# A nanobody against a WYL domain-containing protein

A surface that mixes oily side chains with charged ones poses a chemical problem: a binder has to cover the former without stripping water from the latter and leaving them unpaired. This site, on a WYL domain-containing protein from an uncultured Selenomonas species, has such a mixture spread over helix, strand and loop. All structures and effects on binding described here were computed, not measured.

Target sequence: MDKFCTIYMYSGACVTVKFAADTSLMDALVDWFGKSFRIKEEGDGKMLVTLKCNEEAMKYWALQYGDCIEIMEPERLRAAVREVVERMAKKYADCPASPVQSF

Starting nanobody (VHH), 119 residues: QVKLQESGGGLVQPGESLTLSCAVSVRVSSFILFGWYRQAPGKQREMVASILRSGSTKYLDSVKGRFTVSRDNTKNTVKLQMNSLKPEDTAIYYCNAYENEDGIVDLYWGQGTQVTVSS

Backbone model:
């Protein structure tokens, strides 16, 4: 196992993560992960990136970049990110206090 | 050893054009991505343009419509055509290249070429 597959100083098992990223983020990828990742062309100025990293750390890392990054695999990580985004959307909603009159 | 060397910089007037070239010591087709970056004094380096092996391109919003990145596999070069230059485009321009081999990204940078657009 690669003993340098962590970010944010998280320790523990690493998993293979695949995500879509804009090519403009390439410098950031090198800064965060060094040179230990693979790239496959996705089209439209986007790339599919494959690397190994701590799963929990990747959740926070992906959220840091908002919609510039889309986790593809593993499905459990993609789902975990989705759940955070849904909770965030509720927190920032412009809904009036209960009861809601419209929407 | 992979080497990148920029050329074509210089001093020009606003509205003029320059073509930057990045000569590559190995086949251009070996790289999945080439990028052009610039850094002005006191500012952070920013990506100006990129081109994937497929030919797909991406540009910084402020240069869209004025700059064009391209590859010439026969001359083993990557070019940046810069039209309608503005004083704000003054910077050192760098090319870089990313090679992906068996899960490792190799990143190579050129030495830079100065572009100065008079004010």
């Amino acid at each position: 196992m690669d003993k340098f597959c962590t970010i944010y100083m998280y320790s523990g098992a690493c998993v293979t993560v695949k995500f879509a990223a804009d090519t403009s983020l390439m410098d950031a990828l090198v800064d965060w992960f060094g040179k230990s990742f693979r790239i496959k062309e996705e089209g439209d100025g986007k790339m599919l990136v494959t690397l190994k990293c701590n799963e929990e750390a990747m959740k926070y890392w992906a959220l840091q970049y908002g919609d510039c990054i889309e986790i593809m695999e593993p499905e459990r990580l993609r789902a975990a990110v989705r759940e955070v985004v849904e909770r965030m959307a509720k927190k920032y909603a412009d809904c009036p206090a209960s009861p809601v009159q419209s929407f | 050893q992979v080497k990148l060397q920029e050329s074509g910089g210089g001093l020009v007037q606003p509205g003029e054009s320059l073509t930057l070239s990045c000569a590559v010591s190995v086949r251009v087709s070996s790289f999945i991505l080439f990028g052009w970056y610039r850094q002005a004094p006191g500012k952070q380096r920013e990506m100006v343009a990129s081109i994937l092996r497929s030919g797909s391109t991406k540009y910084l919003d402020s240069v869209k419509g004025r700059f064009t990145v391209s590859r010439d596999n026969t001359k083993n070069t990557v070019k940046l055509q810069m039209n309608s230059l503005k004083p704000e485009d003054t910077a050192i321009y760098y090319c870089n290249a990313y090679e992906n081999e068996d899960g490792i990204v190799d990143l190579y940078w050129g030495q830079g070429t100065q572009v100065t657009v008079s004010s």

Numbering is sequential along each chain and follows no antibody scheme. Every replacement was made in the nanobody, and each design was compared with its parent, the best design up to that point.

## 1. Position 98

The first replacement was Y to F at position 98, in CDR3. The starting design had no reliable pose, so the tyrosine's contacts were unknown. Predicted affinity rose, and this design became the parent. F98 packed against the target's M26 and I39. Losing the hydroxyl may have suited these nonpolar neighbors in this sequence background.

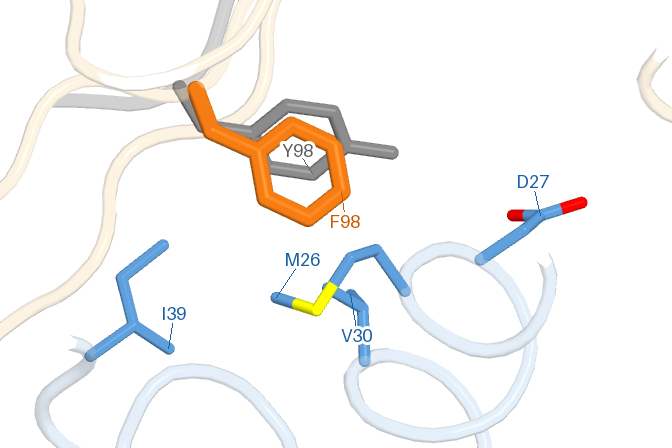
Y to F at position 98 near target M26, D27, V30 and I39, with the old side chain gray, the new one orange and target residues blue. The close-ups each come from a single predicted structure, whose polar contacts are dashed; the text goes by what most predictions agree on, which may be fewer bonds.

## 2. Positions 52 and 102

This design combined L to Y at position 52 (CDR2) with D to E at position 102 (CDR3). The leucine had lain against the target's E41, G45 and M47, while the aspartate only grazed its R38. The predicted effect was strongly negative. No dependable pose remained to show which replacement was responsible.

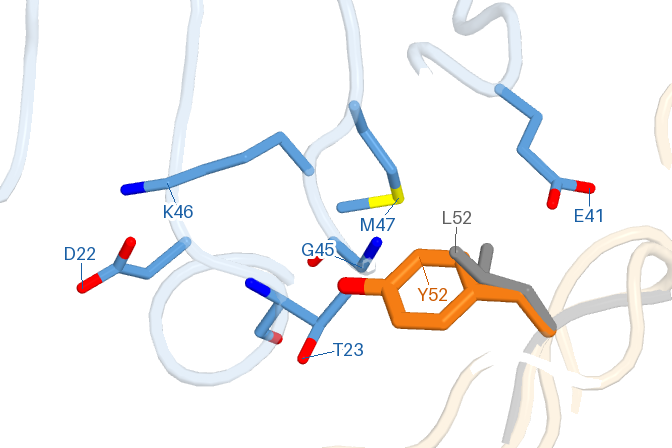
L to Y at position 52, overlaid on the parent's pose, near target T23, E41, G45 and M47.

## 3. Position 107

The replacement was L to A at position 107, where the CDR3 leucine had rested on the target's helical V30. Predicted affinity fell, and the pose became uncertain. Alanine was probably too short to cover the valine.

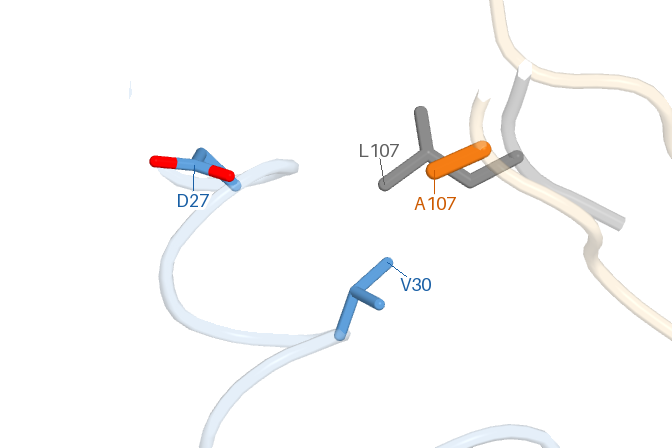
L to A at position 107 beside target D27 and V30.

## 4. Positions 33 and 52

L to F at position 33 (CDR1) accompanied L to P at position 52. L33 had touched the target's T23, M26 and M47, and L52 its E41, G45 and M47. The calculation strongly disfavored the pair and gave no credible pose. A larger ring could have crowded the interface, or proline could have distorted CDR2.

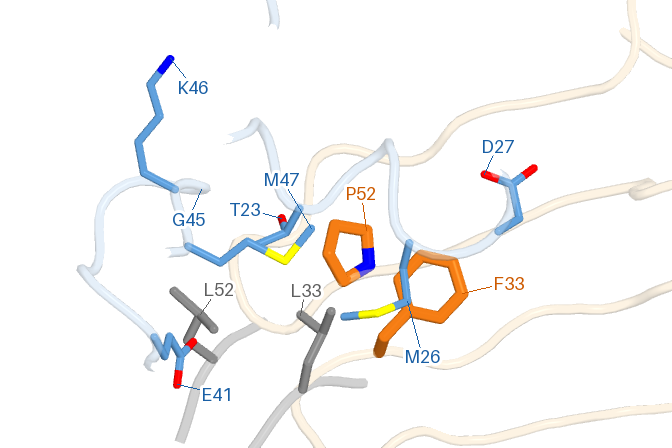
L to F at position 33 and L to P at position 52, with target T23, M26, E41 and M47.

## 5. Positions 52 and 107

The replacements were L to H at position 52 and L to N at position 107. One leucine had met the target's E41, G45 and M47, the other its V30. Predicted affinity fell sharply, with no settled pose. Both replacements made a hydrophobic contact more polar, a plausible cost at either position.

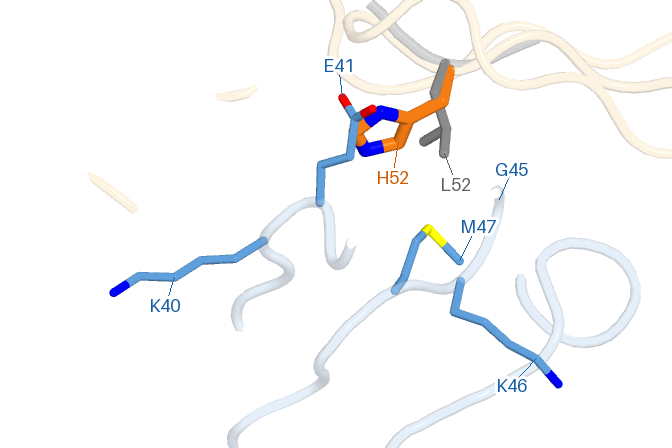
L to H at position 52, overlaid on the parent's pose, near target E41, G45 and M47.

## 6. Positions 33 and 105

L to I at position 33 came with V to W at position 105 (CDR3). L33 had contacted the target's T23, M26 and M47. V105 had packed against the target's F37 and shared a backbone hydrogen bond with its K35. The predicted effect was large and negative, and the complex could not be placed reliably. Tryptophan may have been too bulky so near the target's backbone, although the isoleucine could also have contributed.

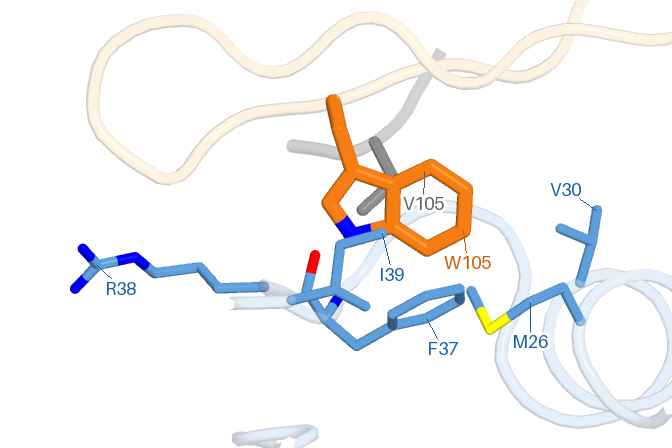
V to W at position 105, overlaid on the parent's pose, near target V30, F37 and I39.

## 7. Positions 53 and 98

This design carried R to I at position 53 (CDR2) and F to Y at position 98. The arginine had just brushed the target's E41, and the phenylalanine had covered its M26 and I39. Predicted affinity dropped steeply, and no trustworthy pose emerged. Restoring the hydroxyl undid design 1, but losing a positive charge near E41 might also have mattered.

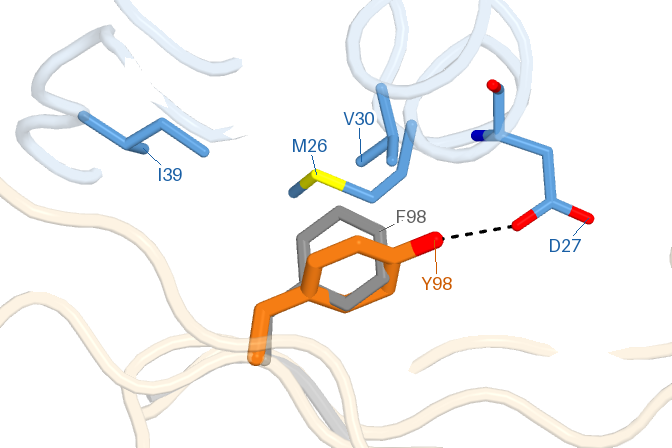
F to Y at position 98 near target M26, D27, V30 and I39.

## 8. Positions 103 and 107

Two CDR3 replacements were paired, G to L at position 103 and L to W at position 107. The glycine had skimmed the target from K35 to R38, and the leucine had sat on its V30. The calculation heavily disfavored this design and left its pose unresolved. Either larger side chain might have fitted poorly.

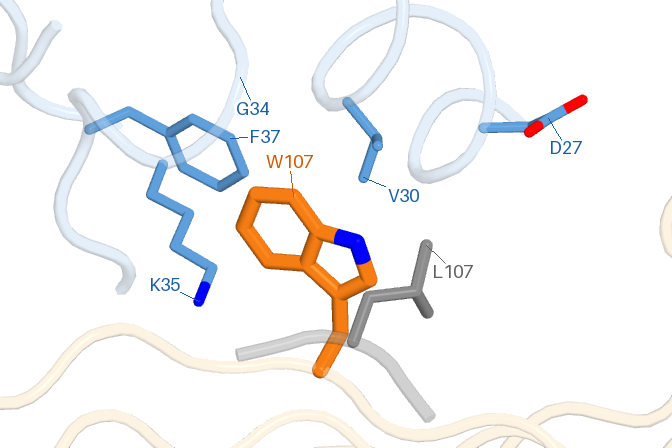
L to W at position 107 near target D27, V30, K35 and F37.

## 9. Positions 52 and 105

L to Y at position 52 was joined by V to I at position 105. L52 had touched the target's E41, G45 and M47, while V105 had met its F37 and the backbone of K35. The predicted effect was strongly negative, again without a usable pose. Y52 was shared with design 2, which made it the likelier cause.

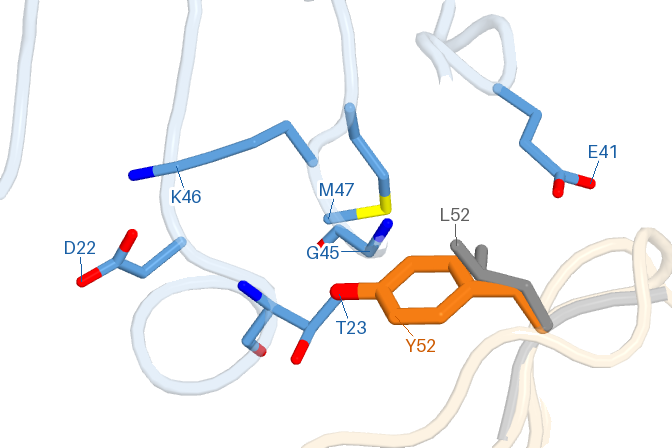
L to Y at position 52, overlaid on the parent's pose, with target T23, E41, K46 and M47.

## 10. Positions 54 and 102

The replacements were S to N at position 54 (CDR2) and D to Q at position 102. The serine had hydrogen-bonded to the target's E41 through both side chain and backbone, and the aspartate had barely reached its R38. Predicted affinity stayed about level, so the parent was retained. N54 kept the backbone bond and leaned on E41, while Q102 made no lasting contact. Neither original side chain seemed essential.

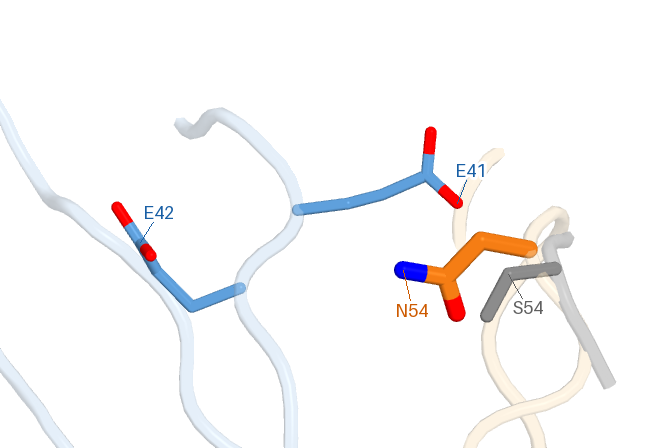
S to N at position 54 beside target E41 and E42.

## 11. Position 52

The sole replacement was L to F at position 52, whose leucine had contacted the target's E41, G45 and M47. The calculation favored it, making this the new parent. F52 spanned the target's T23, E41, K46 and M47. The nanobody's own M47 also reached the target's T23, although S54 lost its backbone bond to E41. A broad, nonpolar ring probably covered this patch better than leucine, without the hydroxyl that tyrosine would have to accommodate.

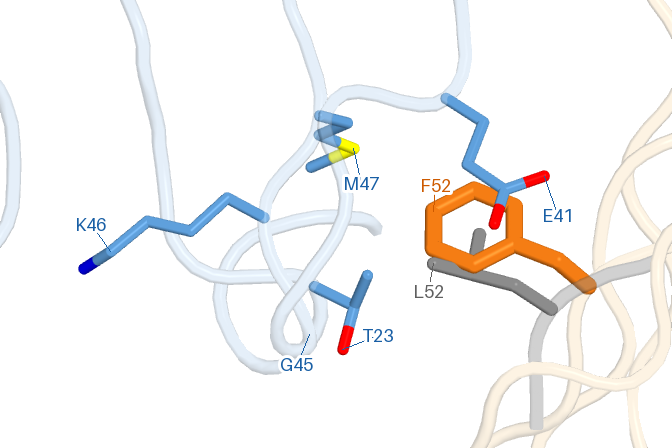
L to F at position 52 among target T23, E41, G45, K46 and M47.

## 12. Positions 52 and 107

F to L at position 52 was combined with L to M at position 107. F52 had covered the target's T23, E41, K46 and M47, and L107 its V30. Predicted affinity fell. L52 missed K46, and F98 lost the target's F37 and I39, while M107 touched D27 as well as V30. Despite new hydrogen bonds elsewhere, giving up the ring likely cost packing, consistent with design 11.

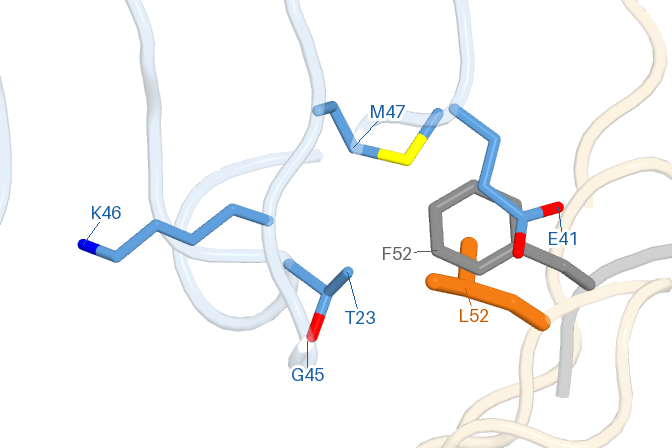
F to L at position 52 among target T23, E41, K46 and M47.

## 13. Positions 52 and 100

This design made F to Y at position 52 and N to W at position 100 (CDR3). F52 had lain across the target's T23, E41, K46 and M47. N100 had packed against its R38 and I39 and hydrogen-bonded to the I39 backbone. The predicted effect was severely negative, with no convincing pose. Tyrosine was again suspect, but tryptophan could equally have disrupted the bond to the strand.

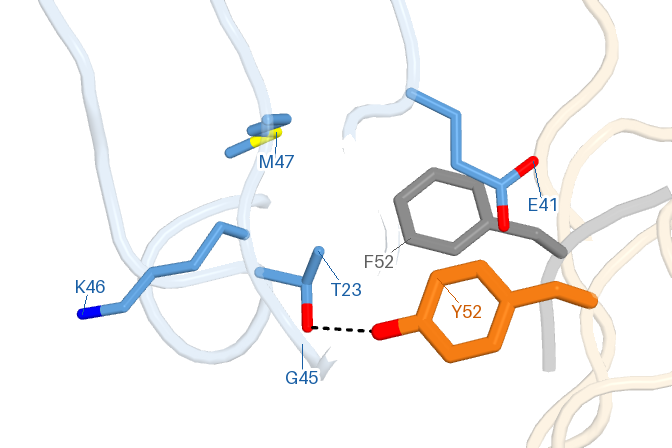
F to Y at position 52 near target T23, E41, K46 and M47.

## 14. Positions 103 and 107

G to D at position 103 was paired with L to Y at position 107. The glycine had only grazed the target's R38, and the leucine had covered its V30. Predicted affinity rose, and both replacements were carried forward. D103 formed a salt bridge with R38, and Y107 reached the target's K35 as well as V30. V105 gained a backbone bond to K35, though F98 lost contact with F37 and I39. Charge pairing, wider packing or both could explain the gain.

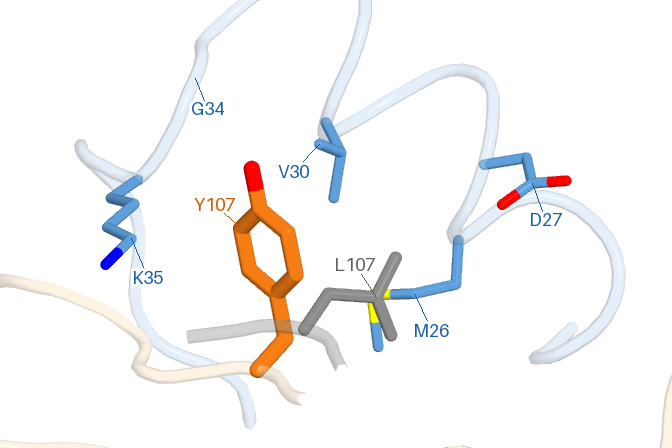
L to Y at position 107 near target D27, V30, G34 and K35.

## 15. Position 54

The replacement was S to E at position 54, where serine had hydrogen-bonded to the target's E41. The calculation strongly disfavored it. E54 brought its negative charge close to that of E41. Since neutral asparagine had been tolerated, repulsion was the likely reason.

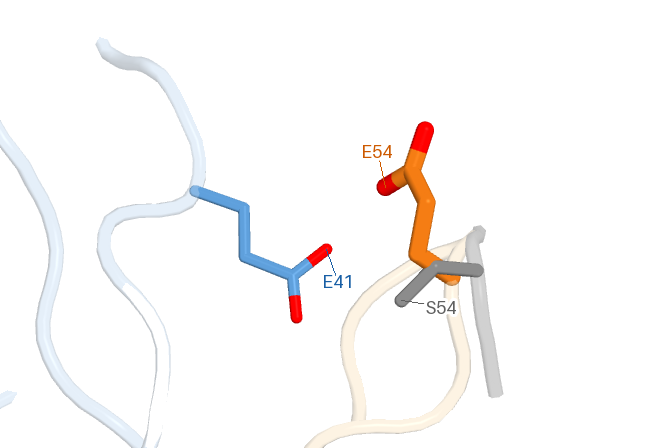
S to E at position 54 beside target E41.

## 16. Positions 50 and 102

S to W at position 50 (CDR2) came with D to N at position 102. S50 had hydrogen-bonded to the target's T23, and the backbone of D102 to its R38. Predicted affinity plunged, and the pose was no longer well defined. An amide at 102 had been tolerated in design 10, so tryptophan's bulk was the more probable cause.

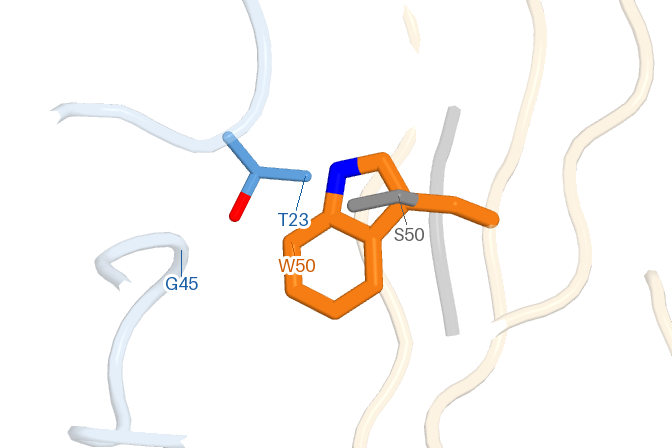
S to W at position 50 near target T23 and G45.

## 17. Positions 98 and 104

The replacements were F to Y at position 98 and I to E at position 104 (CDR3). F98 had touched the target's M26, and I104 its K35. The predicted effect was positive, and this design became the parent. Both new residues kept the same partners, so the contacts did not explain the gain. Glutamate may have suited the nearby lysine's charge. Set against designs 1 and 7, the result suggested that the preference at 98 depended on the surrounding sequence.

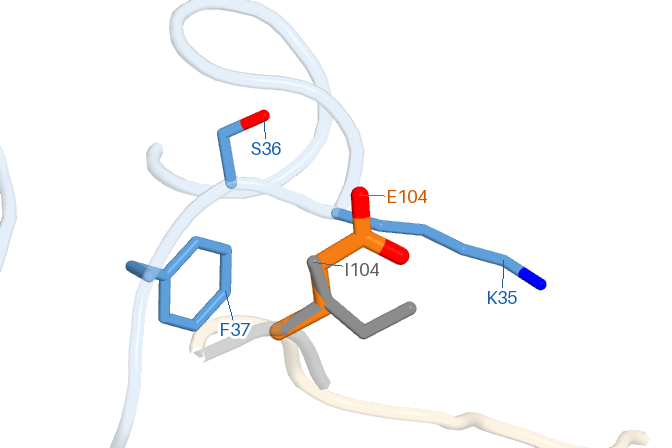
I to E at position 104 near target K35, S36 and F37.

## 18. Positions 58 and 105

K to N at position 58 (CDR2) accompanied V to I at position 105. The lysine had rested on the target's G45. The valine had packed against its K35 and F37, with backbone hydrogen bonds to both. The calculation favored the pair, which passed into the parent. N58 hydrogen-bonded to the target's D22, T23 and G45 backbone, while I105 kept the valine's contacts and added I39. S56 gained a bond to the target's E41. Together these probably outweighed some lost F52 packing and the broken salt bridge between nanobody D106 and target K35.

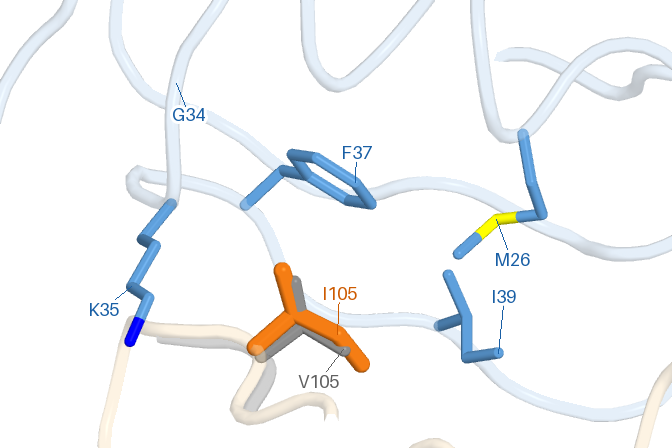
V to I at position 105 near target M26, K35, F37 and I39.

## 19. Position 56

The replacement was S to G at position 56 (CDR2), where serine had hydrogen-bonded to the target's E41. Predicted affinity was essentially unchanged, and the parent stayed. G56 hardly reached E41. The lost bond was apparently worth little, perhaps because S54 also served that glutamate.

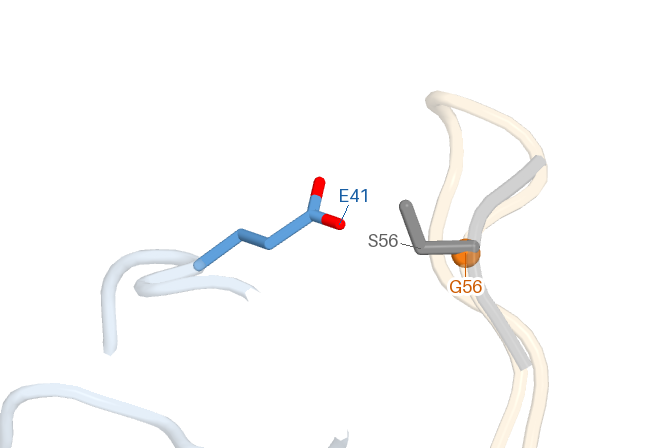
S to G at position 56 beside target E41.

## What this target wants

Design 18 was the best overall, with a confidently modelled interface and predicted binding far better than at the start. It carried F52, N58, D103, E104, I105 and Y107, with position 98 back at its original tyrosine.

Final sequence: QVKLQESGGGLVQPGESLTLSCAVSVRVSSFILFGWYRQAPGKQREMVASIFRSGSTNYLDSVKGRFTVSRDNTKNTVKLQMNSLKPEDTAIYYCNAYENEDDEIDYYWGQGTQVTVSS

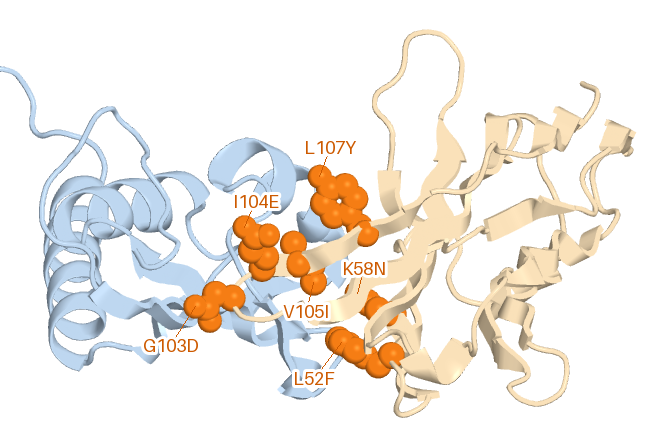
The final complex, with the target pale blue, the nanobody pale orange and side chains that differ from the start as orange spheres.

The predictions favored hydrophobic cover for the target's T23, M26, V30, I39 and M47. In the nanobody, that meant phenylalanine at 52, leucine at 33, an aromatic ring at 98 and leucine or tyrosine at 107. Valine or isoleucine at 105 suited the backbone pairing with the target's K35 and F37.

Small, neutral polar residues were favored around this core: S50 and N58 toward the target's T23, S54 toward its E41, and N100 toward its I39 backbone. Acidic residues at 103 and 104 appeared in favored designs, though neither was tested alone. In the final model E104 paired with the target's K3, while the D103 salt bridge was no longer evident. The nanobody's framework also contributed, with Y37 and R45 meeting the target's D27.

The clearest things to avoid, by these predictions, were a negative charge at 54 and alanine at 107. Tyrosine, histidine or proline at 52 and tryptophan at 50, 100, 105 or 107 occurred only in strongly disfavored designs, but always alongside a second replacement, so those warnings are less certain.